# Nanobody design against a Streptomyces DUF596 domain-containing protein

Target, a DUF596 domain-containing protein from Streptomyces: MKDHLIPLVKEMLIEGEDDWVMVDFLIGVAEEFASPRGEDFRDVSLELLRELLREEVMEIGDLGHTGFEPWPLGVDDSVARFKEGCESHDWDPMGALWWLANTEKGARWLENIH

Starting nanobody, numbered sequentially along its chain: QVQLQESGGGLVQPGGSLRLSCAASGFSISSHNMYWVRQAPEKGLEWVSVIYSRRGFIYYADSVKGRFTVSRDNAKNTLYLQMNSLKPEDAAQYYCAKDLKGIFLGDPEVRGQGTQVTVSS

Here is the predicted structure of the unmutated complex.
Amino acid sequence: MKDHLIPLVKEMLIEGEDDWVMVDFLIGVAEEFASPRGEDFRDVSLELLRELLREEVMEIGDLGHTGFEPWPLGVDDSVARFKEGCESHDWDPMGALWWLANTEKGARWLENIH
Amino acid sequence: QVQLQESGGGLVQPGGSLRLSCAASGFSISSHNMYWVRQAPEKGLEWVSVIYSRRGFIYYADSVKGRFTVSRDNAKNTLYLQMNSLKPEDAAQYYCAKDLKGIFLGDPEVRGQGTQVTVSS
Repeated sequence: MKDHLIPLVKEMLIEGEDDWVMVDFLIGVAEEFASPRGEDFRDVSLELLRELLREEVMEIGDLGHTGFEPWPLGVDDSVARFKEGCESHDWDPMGALWWLANTEKGARWLENIH
Repeated sequence: QVQLQESGGGLVQPGGSLRLSCAASGFSISSHNMYWVRQAPEKGLEWVSVIYSRRGFIYYADSVKGRFTVSRDNAKNTLYLQMNSLKPEDAAQYYCAKDLKGIFLGDPEVRGQGTQVTVSS
């Protein structure tokens, strides 16, 4: 877990405790972090998603008629798909893209940090 | 105890408008993401809109974007859905919910009984 991302990972997992989380929320968390630091929120968004998936604390997927459907992709392919989708929506998807869900590991990680 | 009660549904002609209300008790709507979802006959649930507690961001499904507006009155603990330019495909039972995962998994404690919207010429 990269130290500078821990607060962002925690925020994502807190939001996902009782809910599925729209990727728009991830972009918003990244913007809040990046803006005061003069960083590119798009790069922070990609880094945050990669960390969530690499650490296996969240999954990314579709919201189907029966609920959350995780992508059957590896980390690199998932980040690439997310990036392409965000770019095609000028990084403002407005609910058009995808969702994130906490894993059991992510839930235990959140409990163990307090 | 948590309770949600939807109201304001009814029969309208295509192009008409309705305003749905969701009265909440047992929790504060300002401290939860609040959702509208709908279910048409023989179809699964469809997410319609969300208002996030954090920052107050609002998002809509593409099928309703520009026609529906969600809002809340925290003093009355009430969520609203203004539906304009209604179409036959908007006909459904509408539910408000305090979390999306729970309503899709069939948890009755996270939603109300629903209110029926019928659109017919």

Every structure and every effect on binding described here comes from computational prediction, and none has been measured.

## Trial 1

The first changes to the binder are Tyr35Asp/Phe104Asn. Tyr35, in CDR1, lies against target Asp19 and hydrogen-bonds to it. Phe104, in CDR3, nestles among target Trp20, Leu63, His65, Thr66 and Gly67.

Predicted affinity falls sharply, and the starting design remains the parent. No reliable binding pose emerges. An aspartate facing target Asp19 would probably be repelled, and asparagine is a poor substitute for a large nonpolar ring, so either change could be responsible.

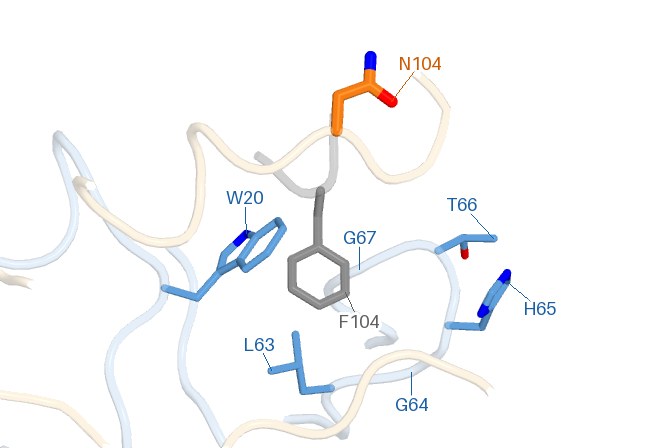
Phe104Asn near target Trp20, Leu63 and His65, with the old side chain in gray, the new one in orange and target residues in blue. Throughout, dashed lines are the polar contacts of just the one model drawn; the text follows the consensus of the predictions, so the two can differ.

## Trial 2

Asn33Ser/Arg55Tyr alters CDR1 and CDR2. In the parent, Asn33 hydrogen-bonds to target Glu15 and Arg55 forms a salt bridge with target Glu32.

Computed binding goes down, and the pair is dropped. Ser33 keeps the hydrogen bond, while Tyr55 bonds to target Glu11 and rests against Phe25 and Glu32. Binder Tyr52 and Phe57 also gain contacts, so the contacts offer no clear explanation for the decline.

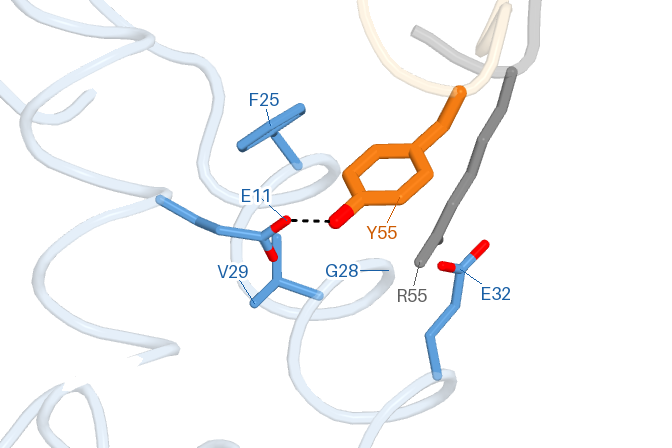
Arg55Tyr beside target Glu11, Phe25 and Glu32.

## Trial 3

Next comes Tyr35Arg/Tyr52Met/Arg55Gly. Binder Tyr35 bonds to target Asp19 and Arg55 pairs with target Glu32, while Tyr52, in CDR2, only grazes target Glu15, Met22 and Phe25.

The combination is predicted to be very harmful, and the parent stays. The variant cannot be placed with confidence. Glycine removes the side chain that reached target Glu32 and may loosen CDR2, but its effect cannot be separated from the loss of the tyrosines.

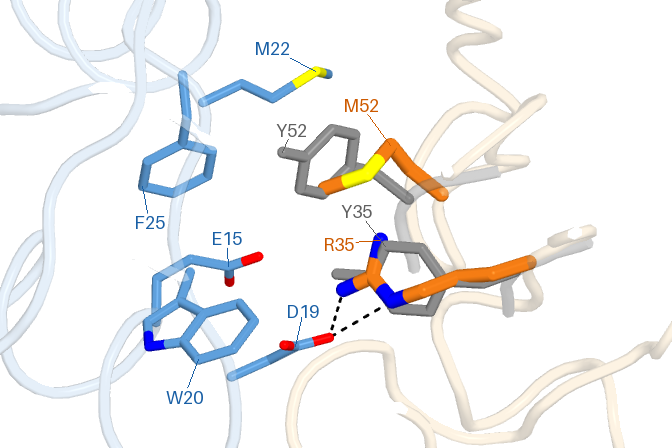
Tyr35Arg/Tyr52Met with target Glu15, Asp19, Met22 and Phe25.

## Trial 4

Asn33Asp/Leu100Asp adds negative charge to CDR1 and CDR3. Asn33 bonds to target Glu15. Leu100 bonds through its backbone to target Asp19 and sets its side chain against target Trp20 and Trp99.

Computed binding goes down steeply, and neither change is kept. There is no dependable pose to inspect. Both new carboxylates would sit near acidic target residues, and the tryptophans would lose a nonpolar partner, which makes repulsion and poorer packing plausible causes.

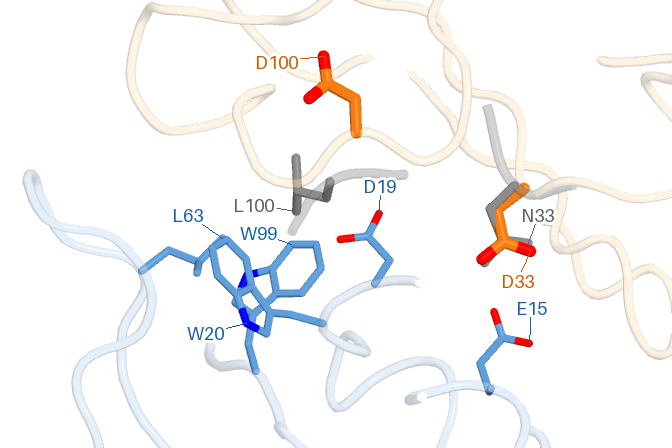
Asn33Asp/Leu100Asp with target Glu15, Asp19, Trp20 and Trp99.

## Trial 5

Both changes in Arg55Gly/Tyr59Asn lie in CDR2. Arg55 makes the salt bridge to target Glu32, and Tyr59 covers target Met22, Asp24 and Met94.

Predicted affinity falls far below that of the parent, which is retained. The binder finds no well-defined position. Shortening both side chains probably takes away too much of the surface that CDR2 presents to the target.

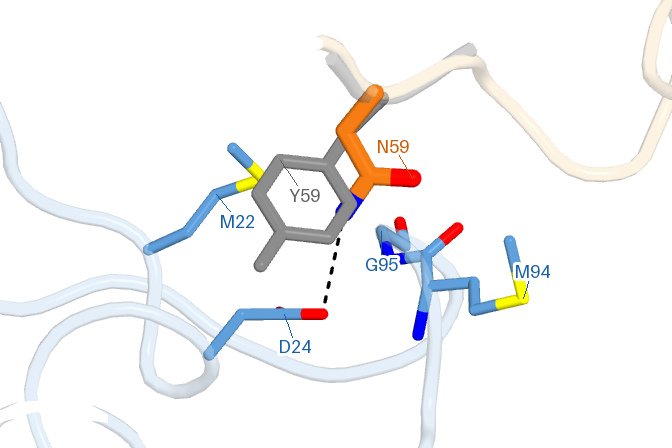
Tyr59Asn near target Met22, Asp24 and Met94.

## Trial 6

Tyr52Ser/Tyr59Val replaces two CDR2 rings. Tyr52 makes only glancing contact, whereas Tyr59 lies across target Met22, Asp24 and Met94.

The pair is predicted to be harmless but brings no clear gain, so the parent stands. Ser52 has no lasting contact, and Val59 still touches both methionines. Binder Arg55 takes over from Arg54 against target Phe25. In this parent, a smaller nonpolar side chain seems able to do much of the work at position 59.

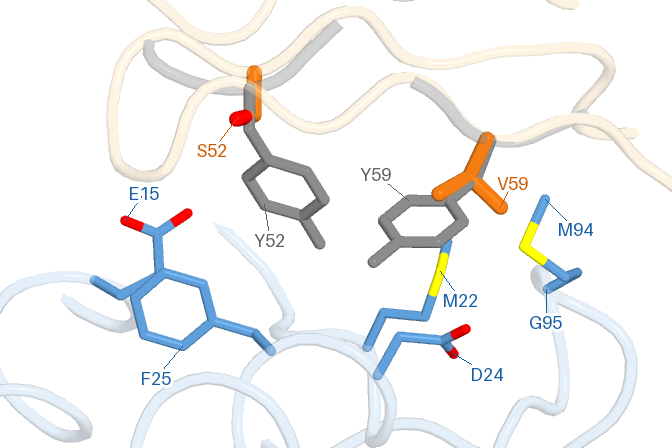
Tyr52Ser/Tyr59Val with target Met22, Asp24, Phe25 and Met94.

## Trial 7

Asn33Tyr/Arg55Phe places aromatic rings in CDR1 and CDR2. The outgoing asparagine bonds to target Glu15, and the outgoing arginine pairs with target Glu32.

Predicted affinity rises, and this variant becomes the parent. Tyr33 both bonds to and leans on target Glu15. Phe55 lies along a target helix, touching Phe25, Gly28, Val29 and Glu32. Binder Val50 now meets target Met22, and Phe57 meets target Asp24 and Phe25. Meanwhile, binder Tyr35 lets go of target Asp19, and Trp47 of target Met22.

Having no side chain, target Gly28 probably leaves a hollow that suits a flat ring. Tyrosine at 55 did not settle on it in trial 2, perhaps because its hydroxyl favored target Glu11. Position 33 also differs, however, so these two trials cannot divide the credit.

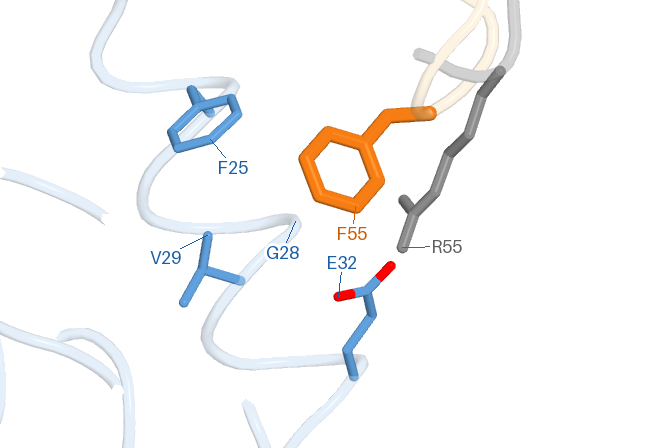
Arg55Phe with target Phe25, Gly28, Val29 and Glu32, the earlier binder overlaid on the new pose.

## Trial 8

Asp99Asn/Leu100Ile changes neighbors in CDR3. Asp99 touches target Asp19, bringing like charges together. Leu100 bonds to that same aspartate through its backbone and contacts target Trp20, Leu63 and Trp99.

The pair is predicted to be helpful and is carried into the new parent. Asn99 stays against target Asp19 and hydrogen-bonds to the backbone of target Asp18. Ile100 keeps the backbone bond and the tryptophan contacts, though not the one with Leu63. Binder Tyr35 reaches target Trp99, and Trp47 returns to target Met22. Relief of charge repulsion is a likely reason, although isoleucine's shape may also contribute.

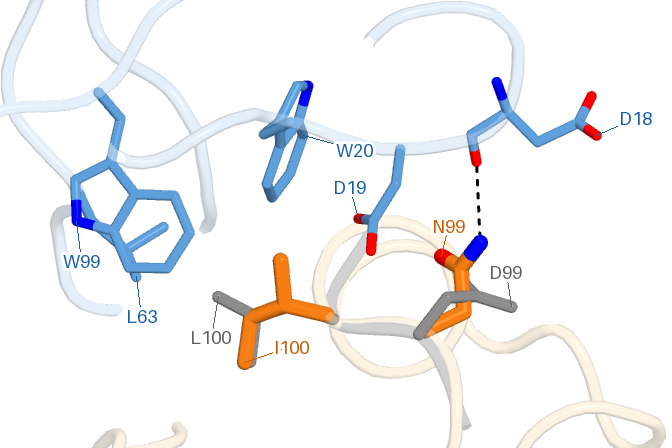
Asp99Asn/Leu100Ile beside target Asp18, Asp19, Trp20 and Trp99.

## Trial 9

This trial makes Phe55Ser/Ile100His/Phe104Glu in the binder. Phe55 rests on the helix around target Gly28, Ile100 on target Trp20 and Trp99, and Phe104 on target Trp20, Leu63 and the loop from His65 to Gly67.

Computed binding goes down by a wide margin, and the changes are discarded. No trustworthy pose is found. Each puts a polar side chain where a nonpolar one was packed, which probably weakens several parts of the interface at once.

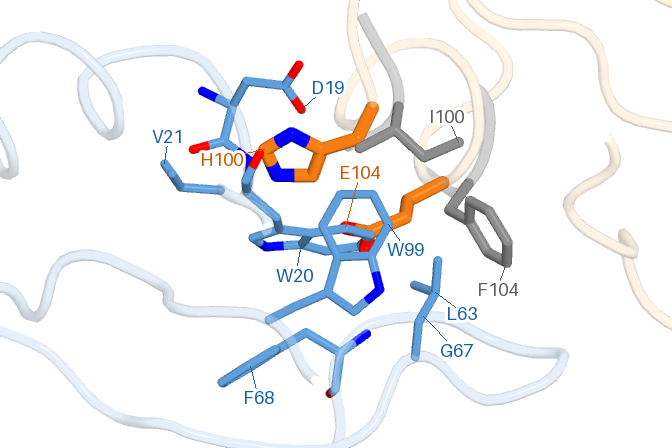
Ile100His/Phe104Glu near target Trp20, Leu63 and Trp99, the variant overlaid on the earlier design's pose.

## Trial 10

Phe55Arg/Lys101Glu restores the starting residue at 55 and reverses a CDR3 charge. Phe55 covers the target helix, while Lys101 touches target Asp19 and Trp20 and bonds to Asp19 through its backbone.

Predicted affinity falls heavily, leaving the parent in place. Arg55 regains the salt bridge to target Glu32 but lacks the ring's packing. Glu101 keeps the lysine's contacts while bringing negative charge close to target Asp19. Binder Arg54 also loses its salt bridges to target Glu11 and Glu32. Lost packing and less favorable charge pairing probably both matter.

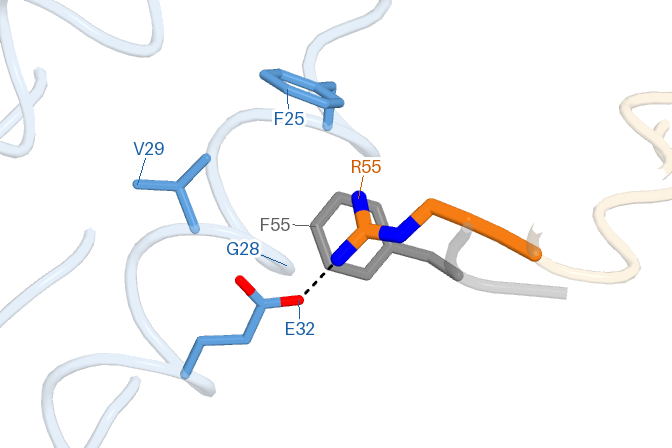
Phe55Arg beside target Phe25, Gly28, Val29 and Glu32.

## Trial 11

Phe55Arg/Asn99Asp/Ile100Leu returns three binder positions to their starting residues. In the parent, Phe55 meets the target helix, Asn99 bonds to the backbone of target Asp18, and Ile100 touches target Trp20 and Trp99.

The reversal is predicted to be strongly harmful and is not adopted. Its pose is uncertain. This variant differs from the well-placed design of trial 7 only in having arginine at 55, which suggests that Phe55 is an anchor and that Tyr33 alone is not enough.

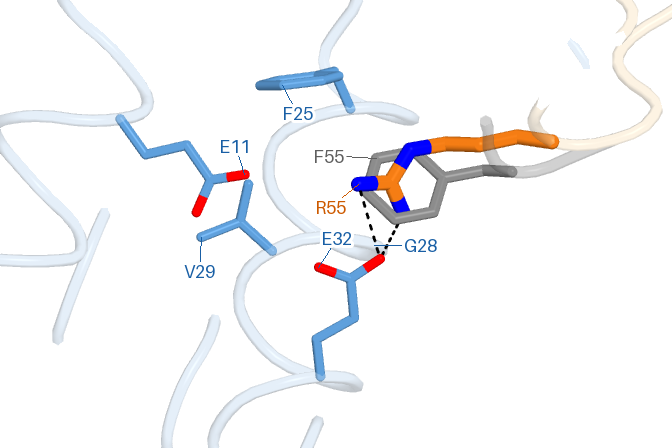
Phe55Arg with target Glu11, Phe25, Gly28, Val29 and Glu32.

## Trial 12

Tyr35Val/Phe57Ile/Lys101Trp involves every CDR. Tyr35 contacts target Trp99, Phe57 lies on target Asp24 and Phe25, and Lys101 sits against target Asp19 and Trp20.

Computed binding goes down greatly, so the parent is kept. The prediction yields no convincing complex. Smaller side chains at 35 and 57 may leave gaps, while tryptophan at 101 adds bulk and removes a positive charge beside an acidic target loop.

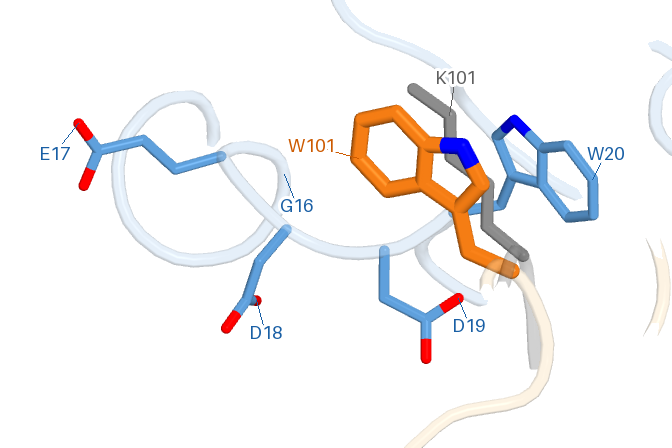
Lys101Trp next to target Glu17, Asp18, Asp19 and Trp20.

## Trial 13

Ser31Asp/Asp107Asn adds a negative charge to CDR1 and removes one from CDR3. Neither original residue touches the target consistently.

Predicted affinity is essentially unchanged, and the parent stays. The new residues also make no steady contact, which probably explains why the pair is tolerated.

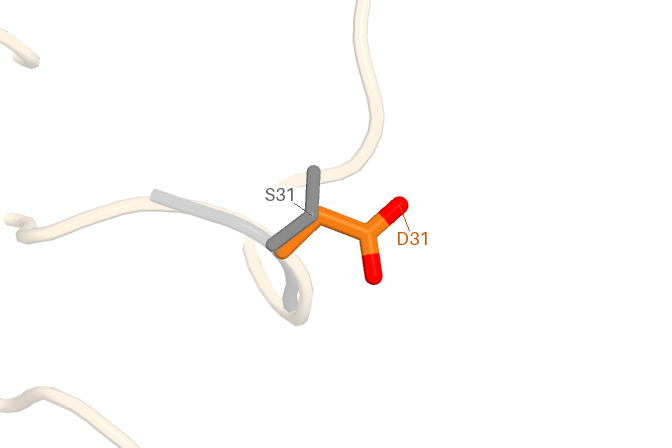
Ser31Asp, with no target residue near enough to be drawn.

## Trial 14

Tyr52Arg/Tyr59Arg adds positive charge to CDR2. In this parent, Tyr52 touches target Phe25 and Tyr59 spans target Met22, Asp24, Met94 and Gly95.

The pair is predicted to be harmful and is set aside. Arg52 trades its contact for a salt bridge with target Glu15. Arg59 keeps the tyrosine's partners and forms a salt bridge with target Asp24, and binder Trp47, Phe57 and Lys65 gain contacts too. These gains do not explain the outcome. Possibly the salt bridges fail to repay the cost of stripping water from the charged groups.

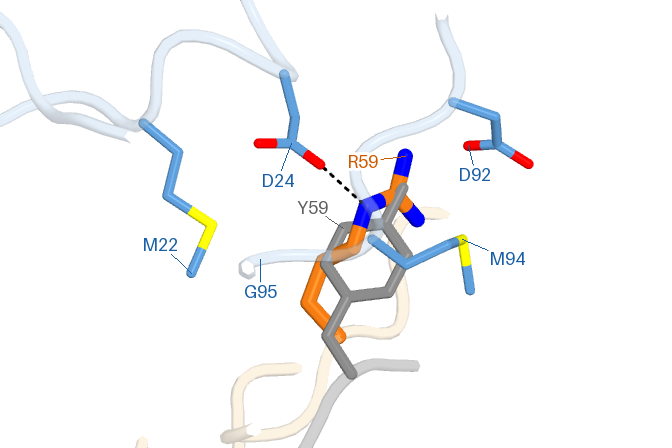
Tyr59Arg among target Met22, Asp24, Asp92 and Met94.

## Trial 15

The binder changes here are Tyr35Pro/Ile100Leu. Tyr35 and Ile100 both touch target Trp99, and Ile100 also meets target Trp20 and bonds through its backbone to Asp19.

Predicted affinity falls a long way, and the parent is unchanged. Leu100 preserves the isoleucine's contacts, but Pro35 no longer engages the target. Binder Tyr33 shifts its packing from target Glu15 to Asp19, and Phe57 leaves target Asp24 and Phe25, although binder Trp47 and Tyr52 gain contacts. Proline lacks a backbone NH and may distort the strand supporting CDR1, but a cost from leucine cannot be excluded.

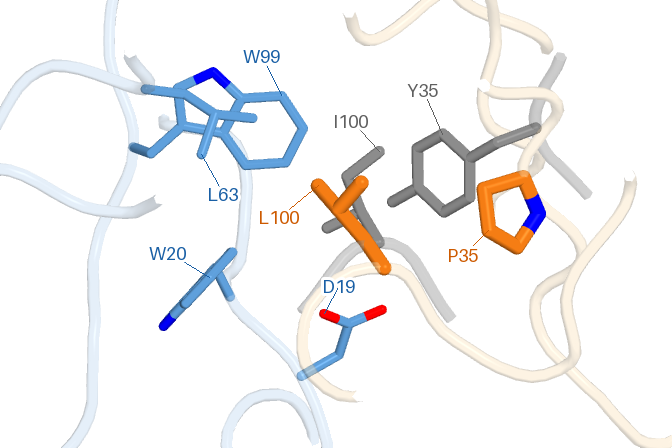
Tyr35Pro/Ile100Leu with target Asp19, Trp20, Leu63 and Trp99.

## Trial 16

Ser28Thr/Ile29Phe/Asp107Asn changes two CDR1 residues and one in CDR3. None has a steady contact with the target in the parent.

Computed binding goes up, and all three changes are kept. The new residues still do not engage the target, though binder Leu105 now rests against target Trp20. An indirect effect on loop shape is possible, but the contacts do not show which change matters. Asp107Asn brought no gain when paired with Ser31Asp in trial 13.

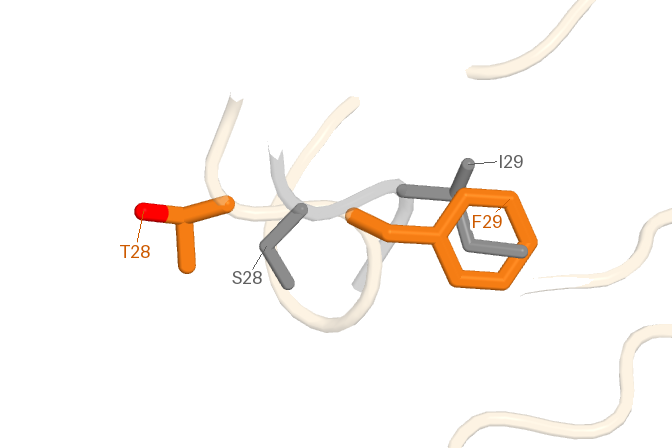
Ser28Thr/Ile29Phe, with no target residue close enough to appear.

## Final design

The best design comes from trial 16 and carries Ser28Thr/Ile29Phe/Asn33Tyr/Arg55Phe/Asp99Asn/Leu100Ile/Asp107Asn. Its predicted binding is far better than that of the starting nanobody, and its interface is modelled with confidence.

Final sequence: QVQLQESGGGLVQPGGSLRLSCAASGFTFSSHYMYWVRQAPEKGLEWVSVIYSRFGFIYYADSVKGRFTVSRDNAKNTLYLQMNSLKPEDAAQYYCAKNIKGIFLGNPEVRGQGTQVTVSS

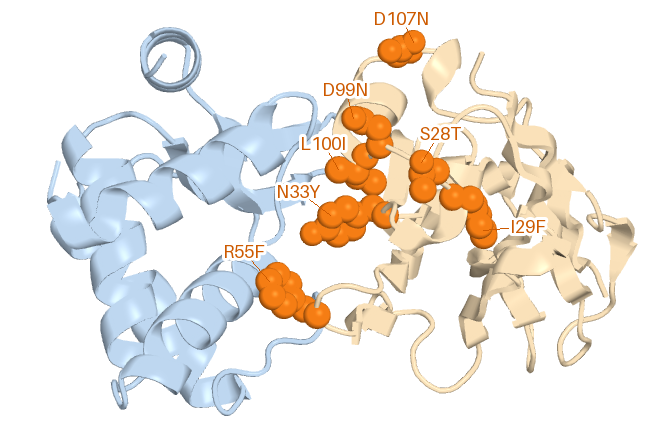
The whole final complex, with the target in pale blue, the binder in pale orange and side chains that differ from the start as orange spheres.

## What this target wants from a binder

Although the site is rich in acidic residues, the predictions favor covering its nonpolar patches. The best-supported choice is phenylalanine at binder position 55, lying over target Phe25, Gly28, Val29 and Glu32. Binder Val50, Tyr52, Phe57 and Tyr59 extend this surface toward target Met22 and Met94. Positions 52 and 59 allow some latitude, since serine and valine were tolerated together in the starting design.

In CDR3, the predictions favor a branched nonpolar residue at 100 against target Trp20 and Trp99, and an aromatic ring at 104 against target Trp20, Leu63 and the adjoining loop. Beside target Asp18 and Asp19, they favor a neutral hydrogen-bonding side chain at 99 and lysine at 101, with backbone bonds from 100 and 101. Binder Tyr33 against target Glu15, Tyr35 against target Trp99, and Arg54 paired with target Glu11 and Glu32 round out the preferred interface.

The predictions argue against acidic side chains near target Asp19, small or polar replacements at 55, 100 and 104, and replacing binder Tyr35. Extra salt bridges are no assurance of better computed binding when they come at the expense of aromatic residues. Because every trial combined changes, these preferences are firmer as a pattern than for any single position.